# Designing a nanobody against BolA

A helix tyrosine sits at the centre of this site on BolA, a bacterial DNA-binding transcriptional regulator. Around it lie methionines, histidines and arginines, a proline-containing loop and the edge of a strand.

Target sequence: MMNDVQAELEARLIAALSPTELSVMDESHLHAGHVGARGGARHFAVRIVSLKFNGLTRMAQHRLVYAAMADLMPHPIHALRIESIATLV

Starting nanobody: QLQLVESGGGLVQPGGSLRLSCEASGFSDDFNGEYWYRQAPGKQRELVAFIMDDGSTKYADSVKGRFTISRDNAKNTVYLQMNSLRPEDTAIYYCAKTYYENLLLTSYWGKGTPVTVSS

All structures and outcomes here are computed predictions that no experiment has checked. Each candidate is compared with the baseline, the best design so far. Residues are numbered sequentially along each chain, not by an antibody scheme.

1. What does F31N do in CDR1, where the nanobody's Phe31 rests against BolA's Met59, His62, Arg63 and Tyr66? Predicted affinity falls, and the baseline stands. Asn31 finds no steady contact, probably because a small polar amide cannot cover the helix face as the ring does.

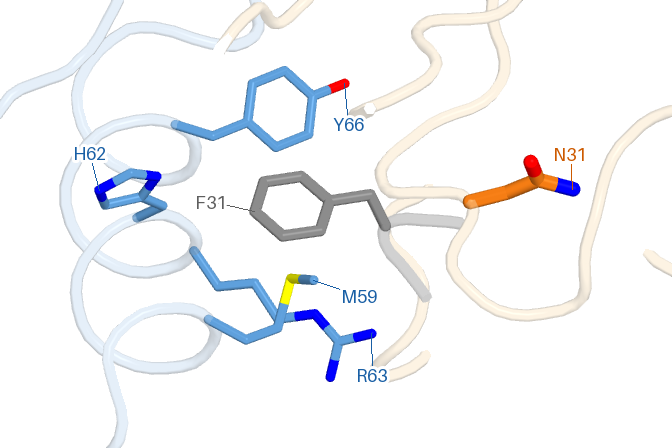
F31N beside BolA's Met59, His62, Arg63 and Tyr66, with the old side chain gray, the new one orange and target residues blue. In every panel, a dashed line is a polar contact in that particular model; the text follows the consensus of the predictions, so the two can differ.

2. In CDR3, Tyr100 touches BolA's Met59 and hydrogen-bonds to His62, while the nanobody's Ser107 meets target Pro74 and bonds to the His78 backbone. How do Y100T and S107N fare? Predicted binding is greatly reduced, so neither is kept. Asn107 adds hydrogen bonds to the target backbone, but Thr100 has no steady contact. The missing ring is a plausible cause, though the pairing prevents a firm attribution.

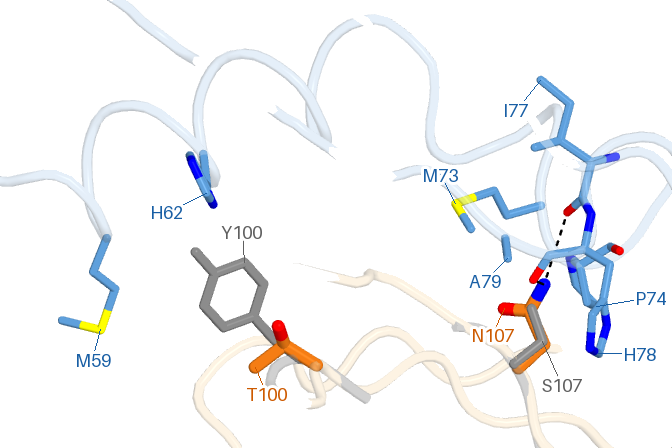
Y100T and S107N with BolA's Met59, His62, Pro74 and His78.

3. What follows from D30E and Y35I in CDR1? Asp30 touches BolA's Met59 and forms a salt bridge with Arg63. The nanobody's Tyr35 lies against target Ala70, Met73 and Pro74, hydrogen-bonding to Tyr66 and the Ala70 backbone. The candidate is expected to be a weaker binder and is dropped. Glu30 retains only BolA's Met59, and Ile35 only Pro74, so lost polar contacts at either position could be responsible.

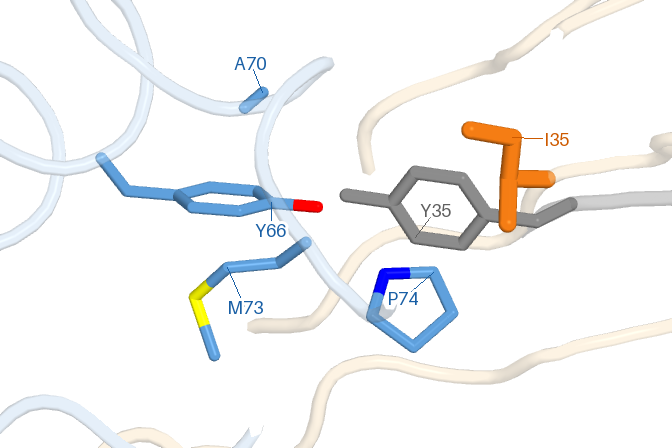
Y35I with BolA's Tyr66, Ala70, Met73 and Pro74.

4. Met52 in CDR2 covers BolA's Tyr66, Ala67 and Ala70, and Leu105 in CDR3 touches target Tyr66 and Met73 while pairing backbones with Leu80. What do M52I and L105V bring? Predicted affinity rises, making this the baseline. Ile52 gives up target Ala70, Val105 preserves its position's contacts, and the nanobody's Leu103 now reaches BolA's His62. Branched, less flexible side chains may settle more easily, but neither substitution can be credited alone.

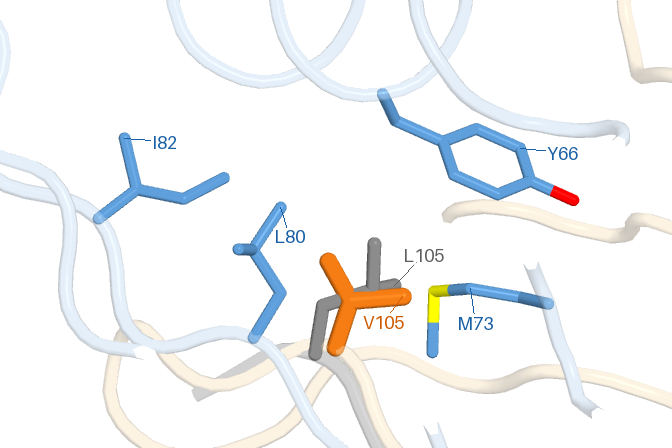
L105V with BolA's Tyr66, Met73, Leu80 and Ile82.

5. Leu103 in CDR3 lies against BolA's Arg58 and His62 and pairs backbones with Ile82. What happens when L103D puts a charge there? Predicted binding is improved, and the substitution is carried forward. Asp103 forms a salt bridge with target Arg58 and keeps the other contacts. A carboxylate likely complements that positive side chain better than leucine does.

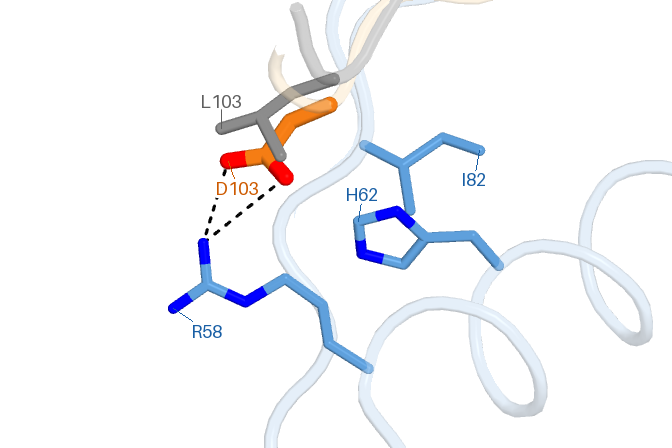
L103D with BolA's Arg58, His62 and Ile82.

6. What about L104E next door, where Leu104 leans on BolA's Arg81? Predicted binding is essentially unchanged, so leucine stays. Glu104 touches the same arginine without forming a salt bridge, a reminder that neighbouring opposite charges need not pair.

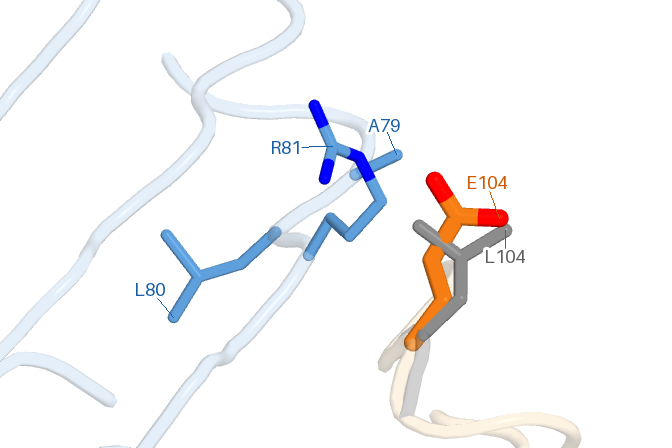
L104E with BolA's Ala79, Leu80 and Arg81.

7. Gly33 in CDR1 only grazes BolA's Tyr66, and the nanobody's Leu104 contacts target Arg81. How does a candidate with G33V and L104V compare? Predicted affinity falls, and both are set aside. Val104 still meets the arginine, while Val33 presses against the tyrosine and the nanobody's Ile52 loses BolA's Tyr66 and Ala67. Added bulk at position 33 may displace that neighbour.

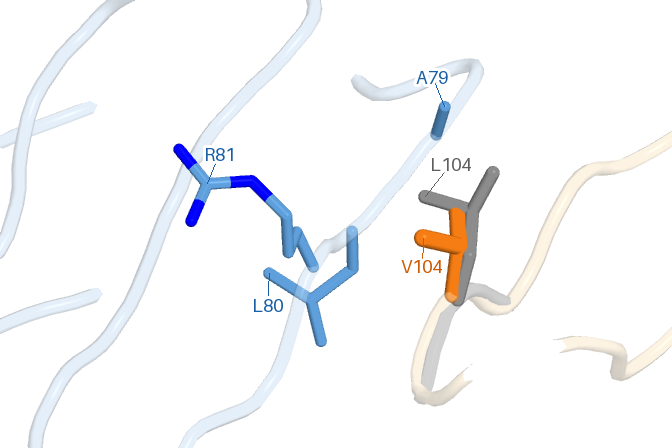
L104V with BolA's Ala79, Leu80 and Arg81.

8. What comes of Y100L and V105L in CDR3? Tyr100 contacts BolA's Met59 and hydrogen-bonds to His62, and the Val105 side chain meets target Tyr66 and Met73. Predicted binding is reduced, leaving the baseline in place. Leu105 adds contact with BolA's Leu80. Leu100 keeps its neighbours but cannot make the hydrogen bond, and the nanobody's Ser107 loses bonds to target His78. These polar losses may outweigh the extra packing.

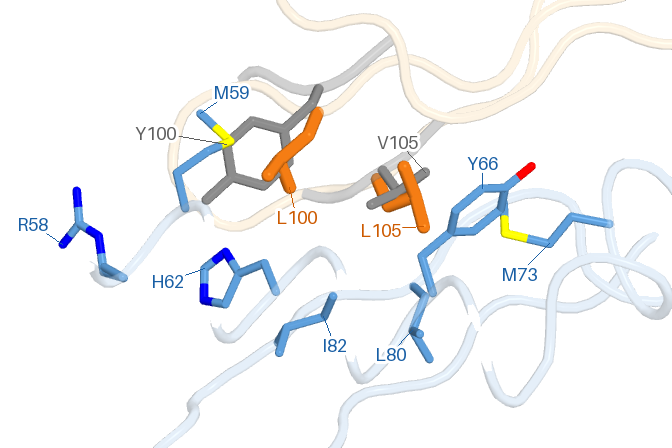
Y100L and V105L with BolA's Met59, His62, Tyr66, Met73 and Leu80.

9. And if V105L, beside BolA's Tyr66 and Met73, comes instead with T98L, replacing a CDR3 threonine that touches only that tyrosine? This candidate is expected to be a stronger binder and becomes the baseline. Leu98 spans target Tyr66 and Met73, and Leu105 again reaches target Leu80. Together the leucines probably fill this hydrophobic patch more completely.

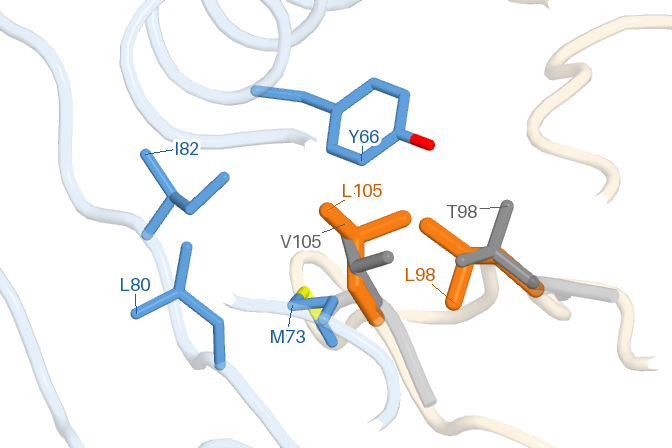
T98L and V105L with BolA's Tyr66, Met73, Leu80 and Ile82.

10. Leu105 now sits against BolA's Tyr66, Met73 and Leu80, and the nanobody's Ser107 hydrogen-bonds to target His78. What do the aromatic substitutions L105Y and S107F do? Predicted affinity falls, and neither is retained. Tyr105 trades BolA's Tyr66 and Met73 for His62 and Ile82, while Phe107 touches target Met73 and Pro74 but makes no bonds to His78. Either rearrangement could account for the cost.

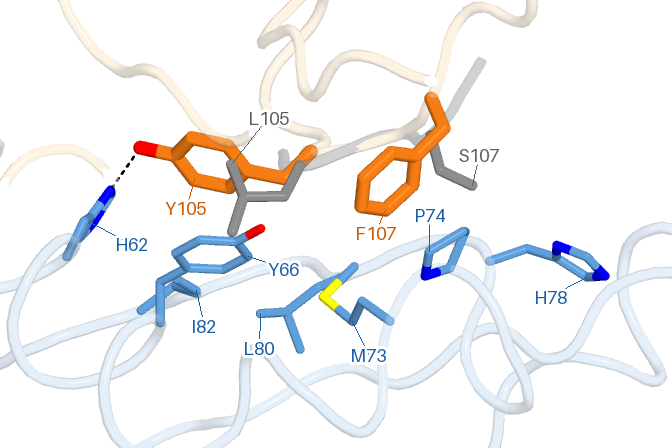
L105Y and S107F with BolA's His62, Tyr66, Met73, Pro74, His78 and Ile82.

11. How do L98Y and N102E play out in CDR3, where Leu98 contacts BolA's Tyr66 and Met73 and the nanobody's Asn102 just brushes target Arg81? Predicted affinity falls sharply, and the baseline holds. Tyr98 loses the methionine, and Glu102 hardly reaches BolA's Arg58 and His62. The ring may fit poorly in leucine's space, although the glutamate could contribute too.

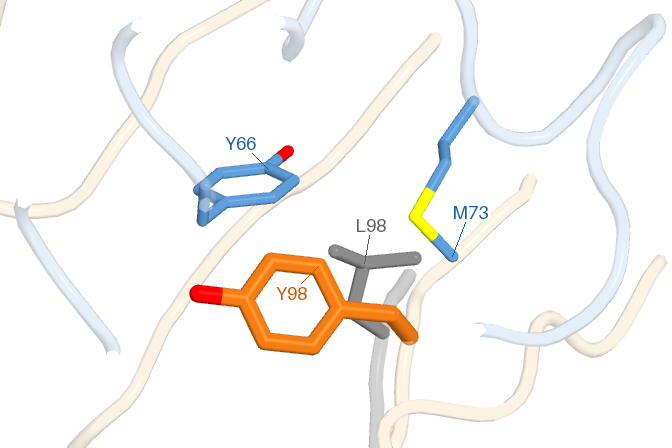
L98Y with BolA's Tyr66 and Met73.

12. With Gly33 at the fringe of BolA's Tyr66, and the nanobody's Ser107 bonded to target His78, what is the effect of G33T and S107R? A much weaker binder is expected, so both are discarded. Thr33 hydrogen-bonds to the tyrosine, and Arg107 keeps most of serine's contacts. However, Ile52 loses target Ala67, and the nanobody's Lys58 loses its salt bridge to BolA's Asp71. Crowding at either position may shift the interface.

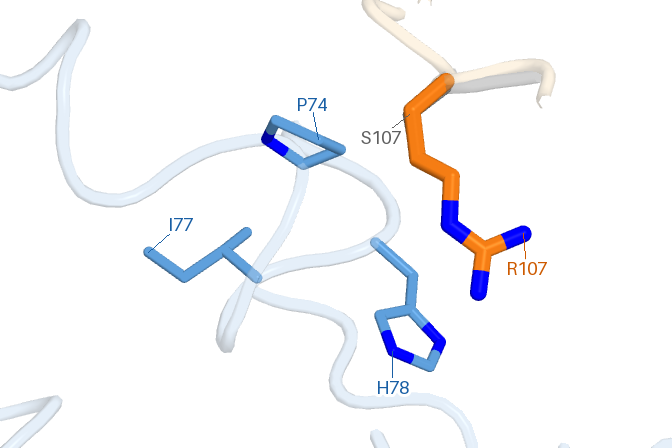
S107R with BolA's Pro74, Ile77 and His78.

13. What does N102D do alone, given Asn102's glancing contact with BolA's Arg81? Predicted affinity stays about level, and asparagine remains. Asp102 has no steady partner, so its charge probably has little to act on.

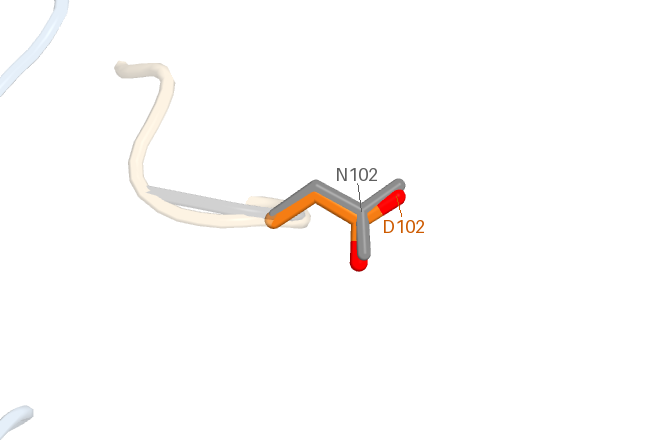
N102D, with no target residue close enough to draw.

14. Phe50 in CDR2 lies over BolA's Ala70 and Asp71. How does F50L compare? Predicted binding is about the same, and the baseline is kept. Leu50 touches only the aspartate, suggesting that the ring's contact with the alanine adds little.

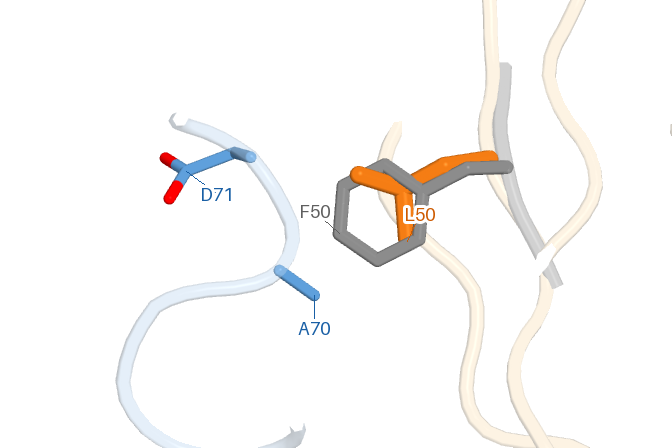
F50L with BolA's Ala70 and Asp71.

15. What results from L104V and L105F, when the first leucine meets BolA's Arg81 and the second its Tyr66, Met73 and Leu80? Predicted affinity hardly moves, so neither is adopted. Val104 keeps the arginine. Phe105 holds target Tyr66 and Met73 and adds His62 and Ile82, but the nanobody's Lys58 loses its salt bridge. Gains and losses may cancel.

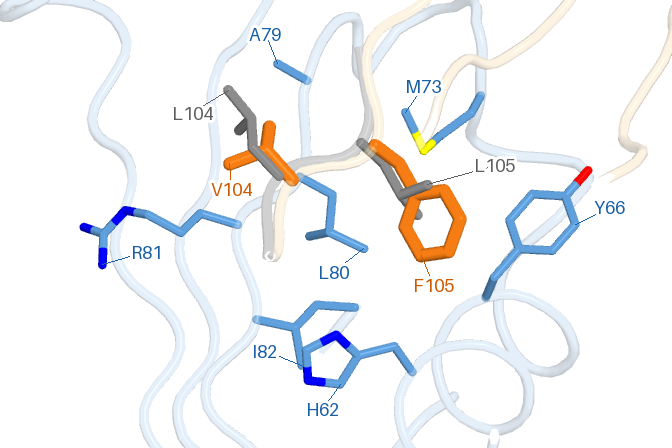
L104V and L105F with BolA's His62, Tyr66, Met73, Leu80, Arg81 and Ile82.

16. Phe50 contacts BolA's Ala70 and Asp71, and the nanobody's Tyr100 engages target Met59 and His62. Where do F50Y and Y100T lead? Predicted binding is greatly reduced, and the candidate is dropped. Tyr50 keeps the same partners, whereas Thr100 scarcely reaches BolA's Met59 and the nanobody's Phe31 loses target Tyr66. Both candidates containing Y100T fare very badly, which points to the lost tyrosine without isolating it.

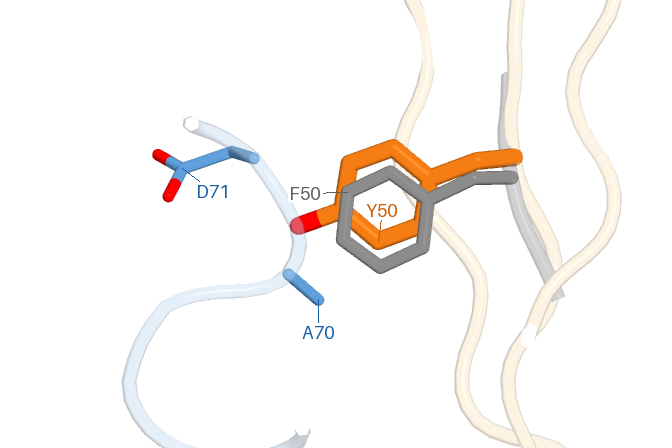
F50Y with BolA's Ala70 and Asp71.

The best design overall is candidate 9, which carries M52I, T98L and L103D, with position 105 back at leucine. Its interface is modelled with confidence, and its predicted binding is greatly improved over the start.

Final sequence: QLQLVESGGGLVQPGGSLRLSCEASGFSDDFNGEYWYRQAPGKQRELVAFIIDDGSTKYADSVKGRFTISRDNAKNTVYLQMNSLRPEDTAIYYCAKLYYENDLLTSYWGKGTPVTVSS

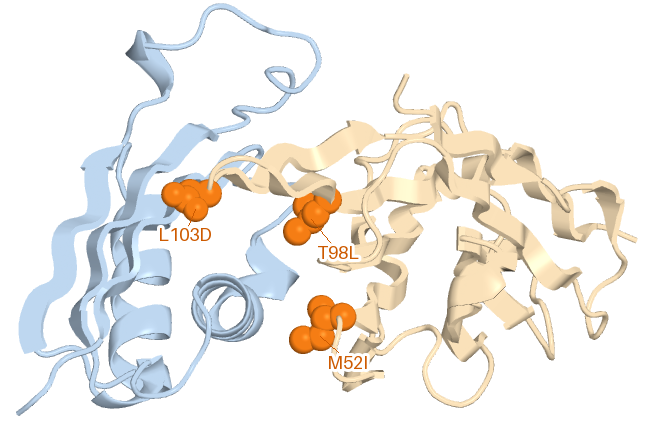
The whole final complex, with BolA pale blue, the nanobody pale orange and the side chains that differ from the start as orange spheres.

Against BolA, the predictions favor hydrophobic cover around its Tyr66 and Met73, supplied here by the nanobody's Ile52, Leu98 and Leu105. They favor an aromatic ring at binder position 31 against the helix, and an aspartate at 103 facing target Arg58. Paired substitutions also suggest keeping the hydrogen-bonding tyrosines at binder positions 35 and 100, glycine at 33 and a small polar serine at 107. Beneath these side chains, the CDR3 backbone pairs with BolA's His78, Leu80 and Ile82.

Binder positions 50, 102 and 104 tolerate the single substitutions tried there. The changes to avoid, going by the predictions, are small polar residues at 31 or 100 and, less certainly, tyrosine at 98 or added bulk at 33 or 107.